# A nanobody against a HigA antitoxin

A lone histidine stands among the phenylalanines, leucines and glutamates of the site considered here, a mostly helical surface on a HigA family addiction module antitoxin from Pseudomonadota. Its partner was a 119-residue nanobody, numbered sequentially along the chain. All structures and binding outcomes below are computed predictions, with no affinity measurements behind them.

Target: MTSLQVPVHPGEILKHEFLDELGLSAGRLARHIHVPRTRIERLVKEETSMTVDTATRLSKAFGTSVEFWINL

Starting nanobody: QVKLQESGGGLVQPGESLTLSCAVSVRIATPGIMGWYRQAPGKQREMVASIIYSGLEFYLDSVKGRFTVSRDNTKNTVKLQMNSLKPEDTAIYYCNALVLSTSYPRRYWGQGTQVTVSS

Folding the sequences together gives this model.
Amino acid sequence: MTSLQVPVHPGEILKHEFLDELGLSAGRLARHIHVPRTRIERLVKEETSMTVDTATRLSKAFGTSVEFWINL
Amino acid sequence: QVKLQESGGGLVQPGESLTLSCAVSVRIATPGIMGWYRQAPGKQREMVASIIYSGLEFYLDSVKGRFTVSRDNTKNTVKLQMNSLKPEDTAIYYCNALVLSTSYPRRYWGQGTQVTVSS
Repeated sequence: MTSLQVPVHPGEILKHEFLDELGLSAGRLARHIHVPRTRIERLVKEETSMTVDTATRLSKAFGTSVEFWINL
Repeated sequence: QVKLQESGGGLVQPGESLTLSCAVSVRIATPGIMGWYRQAPGKQREMVASIIYSGLEFYLDSVKGRFTVSRDNTKNTVKLQMNSLKPEDTAIYYCNALVLSTSYPRRYWGQGTQVTVSS
């Protein structure tokens, strides 16, 4: 879940620390991890929650644990 | 704790090549993103090249086709092959790693290595 002082949706972390920082589009990420582009777009817009499936796929792309994404 | 050690900078003439290397200490899991930033006097630090754990590469437009980033996930090293160097590439180059093993991502920086391309 989000931090105690400022709520932080996992989509916000994905957008700011990954997509914007790398110049990586939602579409390119979606193609890389084999999900529909709209799944990434909605997550970045904070319209949907982080799912275990998405967290698993992100963990393989970025070398994280699944728990990193789920526990935000 | 994470430590980054750069090597490979120097003074070169236009058109020449350099290879930068950065070793990331192995106390934690392989960083999710490794890469290179640069800062010239009077300018903001800018991302030059990055590479994620799964191998996707990202480049500043002005270096595409000239620079190549690579990483070795076994050794936790990232390299930047810089070809066809130009005077505008002169800057301090910083190794960077994004570590994702905590609840919040942390970005770590090396001390920097100077690259100077004579005019």

In the starting model, the binder's I33, I52, Y53, F58, L98 and L100 covered a hydrophobic surface that included the target's F18, L22, F62 and F68. Binder S54 reached the histidine, H32, while binder Y37 and R107 lay near the target's E17 and E21. Each round introduced a pair of mutations into the best design so far and was judged against that design.

## CDR2 and its neighbours

In round 1, Y53E with P105H was predicted to reduce affinity greatly. The binder's Y53 had rested against target F62 and G63; glutamate hydrogen-bonded to the G63 backbone but left F62. Histidine kept the proline's contacts with target I13 and F68, so the lost aromatic contact was the likelier cause. The starting design was retained.

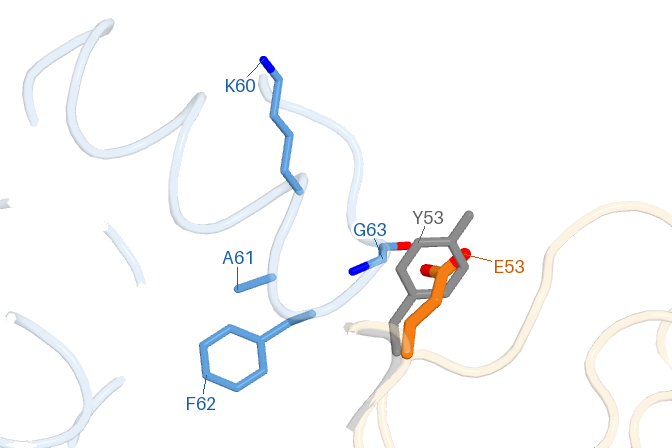
Y53E near target F62 and G63, with the old side chain gray, the new one orange and the target's residues blue. Here and below, any dashes link polar atoms that lie close in one sampled model; the text counts only contacts that most of the models share.

Following S54A and L98F in round 2, the target was expected to be bound less well. Alanine preserved the backbone-to-backbone hydrogen bond with target A61 but lost the serine's bonds to target H32 and the A61 backbone, a plausible cost of removing a hydroxyl. F98 kept target F18 and also reached E17. Neither mutation was kept.

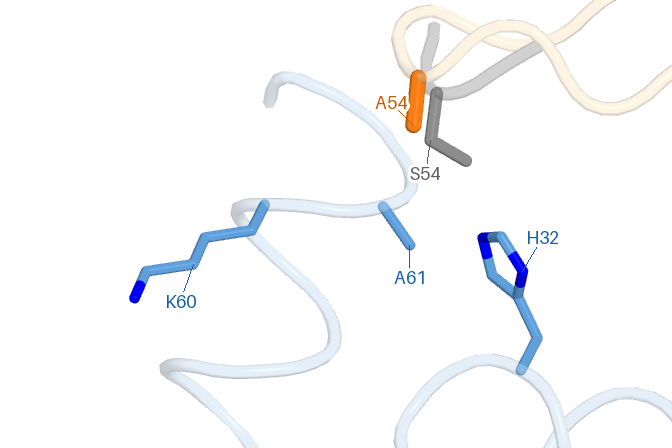
S54A beside target H32 and A61.

The prediction for round 3 was that S50T with F58Y weakened binding. T50 settled against target L22, which serine had only grazed. However, Y58 gave up the phenylalanine's contacts with target L22, L24 and R28 and met G23 instead, perhaps because its hydroxyl suited that largely nonpolar spot poorly. New contacts elsewhere did not compensate, and the pair was dropped.

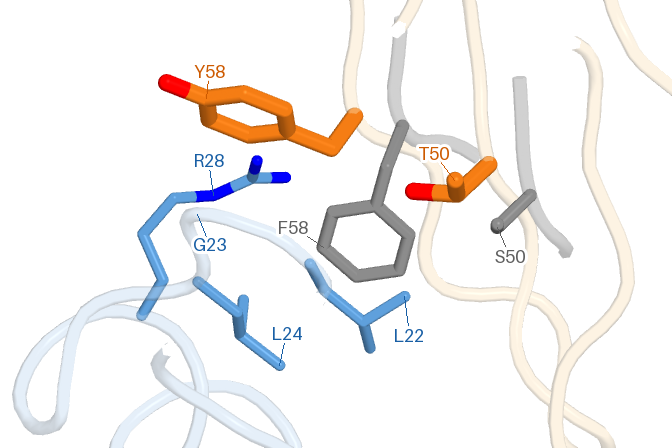
F58Y and S50T with target L22, G23, L24 and R28.

Introduced in round 4, G32Y and Y53S gave a severely compromised predicted affinity. The complex could not be modelled reliably, so no new contacts could be read. Crowding where binder G32 had skimmed target F62, or loss of the Y53 ring, might have been responsible. Both were discarded.

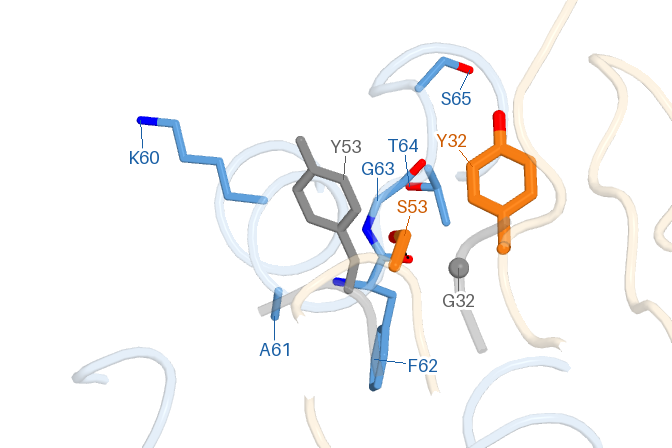
Y53S and G32Y along target K60 to S65.

## CDR3 and the aromatic surface

In round 5, L98V with S103N was predicted to preserve affinity. The shorter valine no longer reached target F18, and position 103 stayed peripheral, just brushing target L72. A salt bridge appeared between binder R107 and target E21 and may have offset the loss. The starting design remained the best so far.

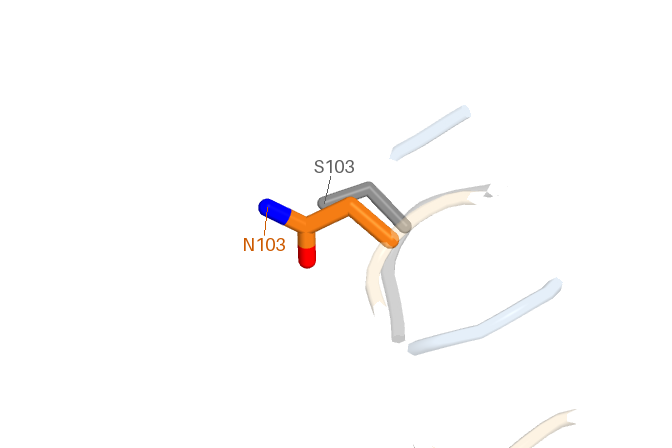
S103N, with no target residue close enough to be drawn.

After S54R and L100Y in round 6, modelled binding was far worse, and the nanobody had no dependable placement. Binder S54 had fitted against target H32 and A61, and L100 against target F18, T64 and F68. Both replacements were larger, and either could have overfilled its space. They were rejected.

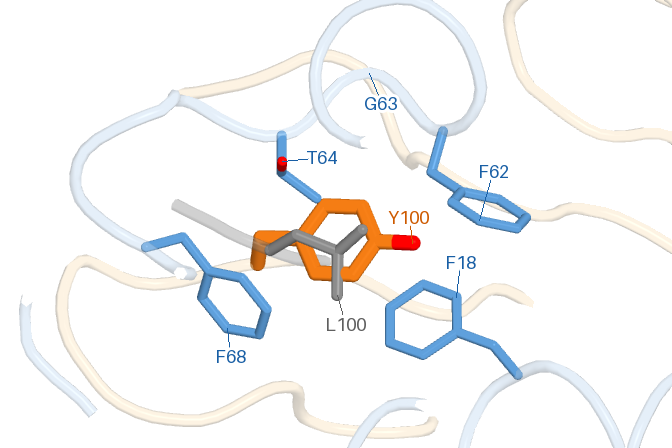
L100Y among target F18, T64 and F68.

The calculation for round 7 suggested that G32H with P105G weakened binding. The binder's new histidine hydrogen-bonded to the backbone of target F62 and touched T64, but G105 lost the proline's contacts with target I13 and F68. Binder Y37, L98 and L100 also lost contacts. Glycine may have left CDR3 too flexible and too sparse, and the pair was not retained.

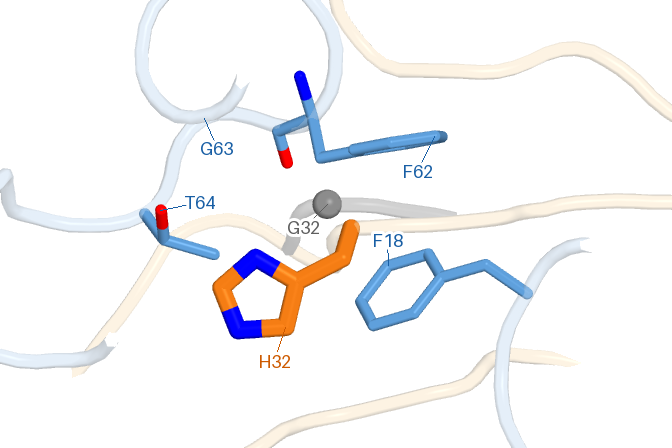
G32H near target F18, F62 and T64.

With Y53F and Y104S in round 8, predicted affinity was conserved. Phenylalanine covered target F62 and G63 as tyrosine had, suggesting that the ring mattered more than the hydroxyl. S104 gave up target I13 at little apparent cost. The starting design still stood.

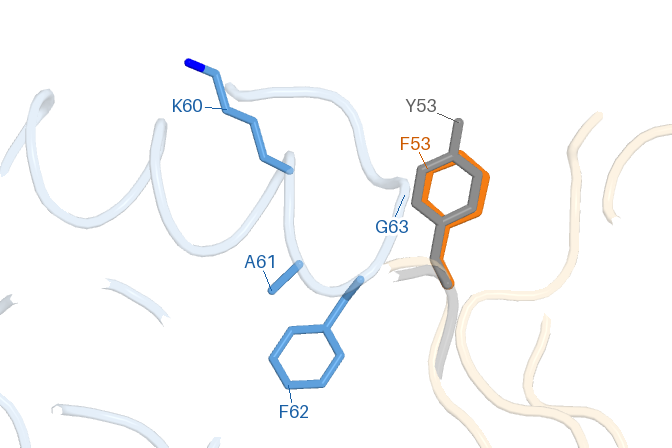
Y53F against target F62 and G63.

## Around the target's histidine

In round 9, S54L with L56Q was predicted to reduce affinity sharply, and no trustworthy complex emerged. Both binder positions had contacted target H32. Leucine brought bulk without hydrogen bonding to position 54, while glutamine made position 56 polar; their effects could not be separated. Neither was carried forward.

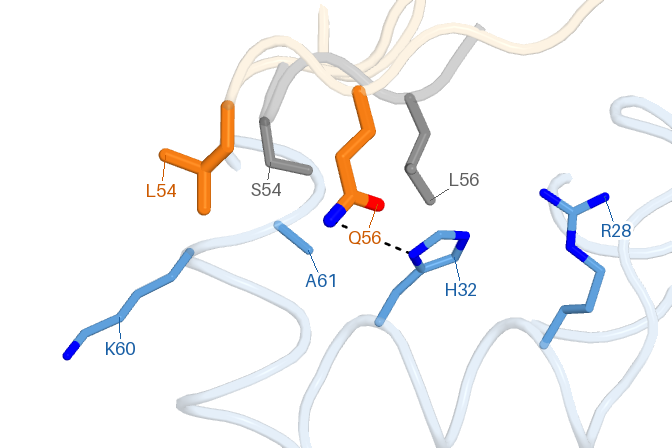
S54L and L56Q near target R28, H32 and A61.

Following S54R and S103M in round 10, the target was expected to be bound much more poorly. Again the binder's position was unresolved. Since S103 had hardly reached the target and S54R had met the same fate with another partner, the long, positive arginine was the stronger suspect. The pair was discarded.

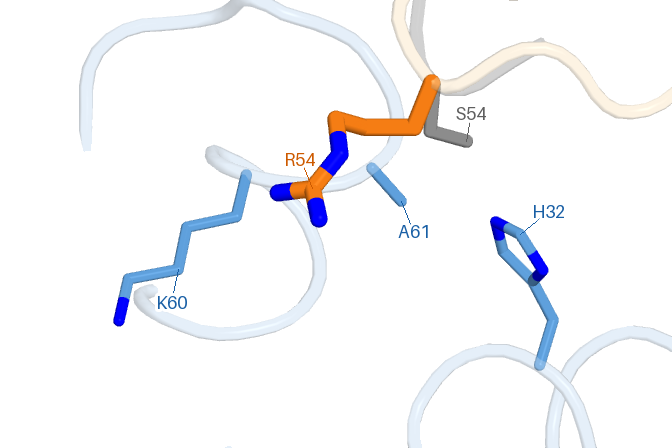
S54R beside target H32, K60 and A61.

The prediction for round 11 was that S54D with R107K strengthened binding. Aspartate kept the hydrogen bonds to target H32 and, through its backbone, to A61, and it also nestled against the histidine. A small hydrogen-bond acceptor appeared to suit this space. Where R107 had bonded to the backbone of target E17 and leaned on E21, lysine formed salt bridges with both. Either change could have helped, and together they made the new best design so far.

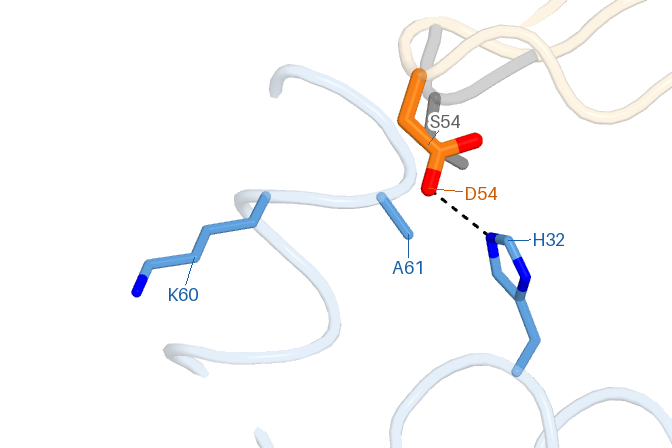
S54D with target H32, K60 and A61.

## The hydrophobic patch

Introduced into that design in round 12, F58I and L100T gave an improved predicted affinity. I58 kept target L22 but released L24 and R28, while T100 kept target T64 and F68 but released F18. Meanwhile binder I33 reached target F62, L56 reached L24, and Y37 moved its hydrogen bond to the backbone of E21. The smaller, branched side chains may have let their neighbours settle closer. Both were carried forward.

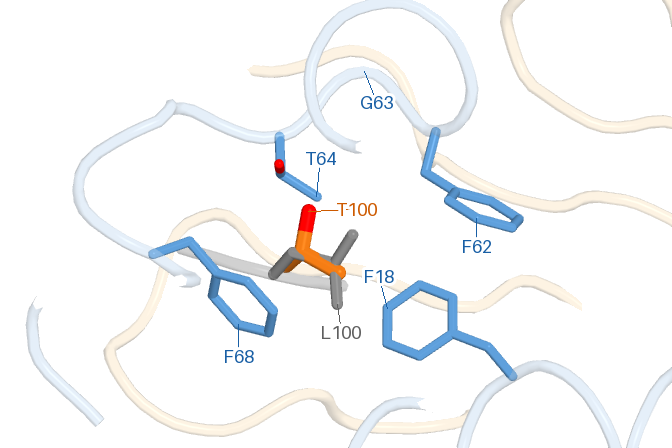
L100T among target F18, T64 and F68.

In round 13, E57D with Y104F was predicted to preserve affinity. Binder position 57 bonded to target R28 through its backbone, which shortening the side chain left intact. F104 stayed against target I13 and replaced the tyrosine's hydrogen bond to E17 with simple contact. The round 12 design was retained.

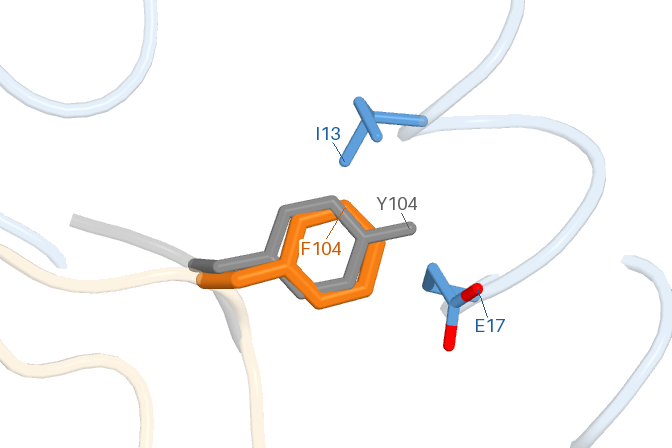
Y104F beside target I13 and E17.

After I33R and E57D in round 14, modelled binding was far worse. E57D had just been tolerated and again kept its bond to target R28, which implicated I33R. Isoleucine had lain against target F18, L22 and F62; arginine kept L22 but abandoned both rings for E21 and the E17 backbone. Polar contacts apparently could not replace that hydrophobic fit, and the pair was rejected.

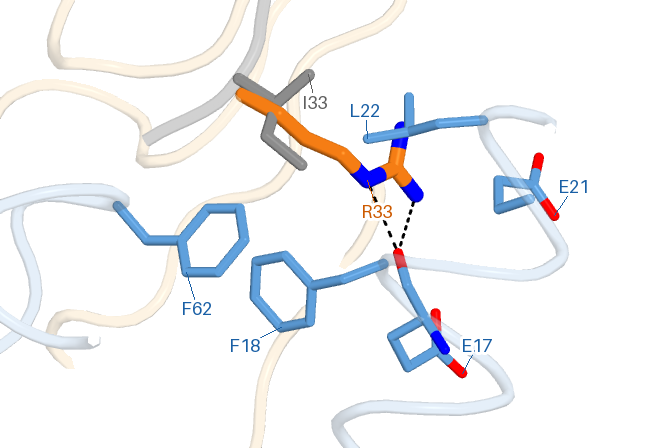
I33R with target E17, F18, E21, L22 and F62.

The calculation for round 15 indicated that Y53K with S103R greatly weakened binding. Lysine kept target G63 but lost F62 and a backbone hydrogen bond with A61, while R103 stayed marginal. Binder T100 also left target F68. As with glutamate and serine, removing the ring at position 53 was a likely cause. Neither mutation was kept.

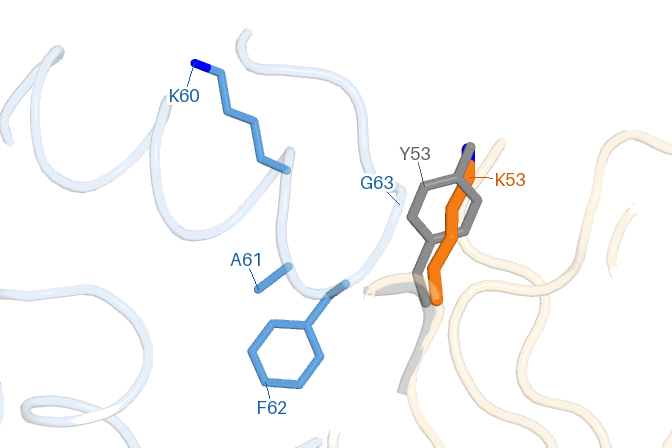
Y53K near target A61, F62 and G63.

## Beside the target's G63 loop and F68

With A29G and P105V in round 16, predicted affinity improved. Binder position 29 made no lasting contact before or after, although neighbouring T30 now touched target G63. Valine kept target E17 and F68, but both it and binder Y104 lost I13. These contacts did not clearly explain the gain, which may have reflected altered loop flexibility. This became the best design so far.

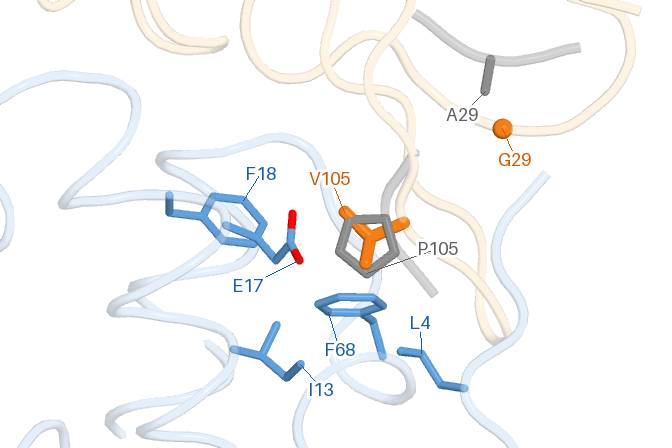
P105V and A29G, with target I13, E17, F18 and F68 among the residues drawn.

In round 17, G32R with S101K was predicted to preserve affinity. Binder R32 lay against target G63 and bonded to its backbone, showing that a long side chain could fit here, while K101 made no steady contact. Gains elsewhere, including a bond from the binder's T102 backbone to target S65, came with losses at binder T30, L56 and T100. The round 16 design stayed.

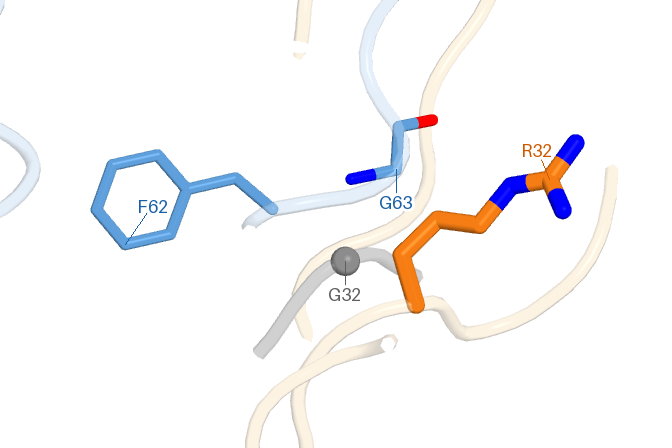
G32R beside target F62 and G63.

Following Y53H and Y104D in round 18, the target was expected to be bound less well. Histidine retained the tyrosine's contacts with target A61, F62 and G63, aspartate remained peripheral, and binder T30 lost G63. The contacts offered little explanation, though a smaller, more polar ring may have covered F62 less effectively. The pair was dropped.

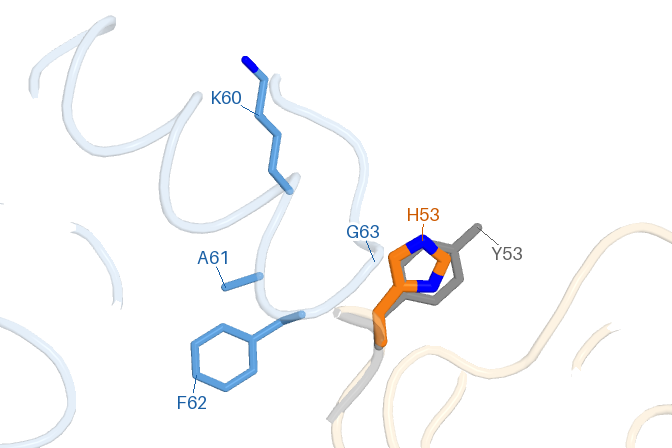
Y53H against target A61, F62 and G63.

## The interface as a whole

The best design overall came from round 16 and carried A29G, S54D, F58I, L100T, P105V and R107K. It was predicted to bind far better than the starting nanobody, with a confidently modelled interface.

Final nanobody: QVKLQESGGGLVQPGESLTLSCAVSVRIGTPGIMGWYRQAPGKQREMVASIIYDGLEIYLDSVKGRFTVSRDNTKNTVKLQMNSLKPEDTAIYYCNALVTSTSYVRKYWGQGTQVTVSS

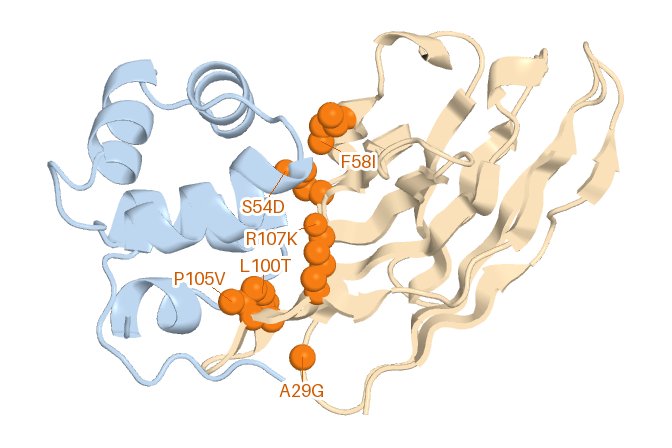
The final complex, with the target pale blue, the binder pale orange and side chains that differ from the start as orange spheres.

Because mutations came in pairs, preferences at single positions remain inferences. The predictions favored hydrophobic cover for the target's F18, L22 and F62, supplied by binder I33, I52, I58 and L98 and by a tyrosine or phenylalanine at position 53. They favored compact, branched residues at binder positions 100 and 105 against target F68. Polar contacts framed this core: a small acceptor, preferably aspartate, at binder position 54 for target H32, backbone bonds to target A61 and R28, and binder Y37 and K107 at target E21.

The predictions weighed against bulky residues at binder position 54, arginine at 33 and loss of the ring at 53, and less clearly against tyrosine at 58 or 100 and glycine at 105. Above all, they disfavored giving up contact with the target's phenylalanines in exchange for an extra hydrogen bond.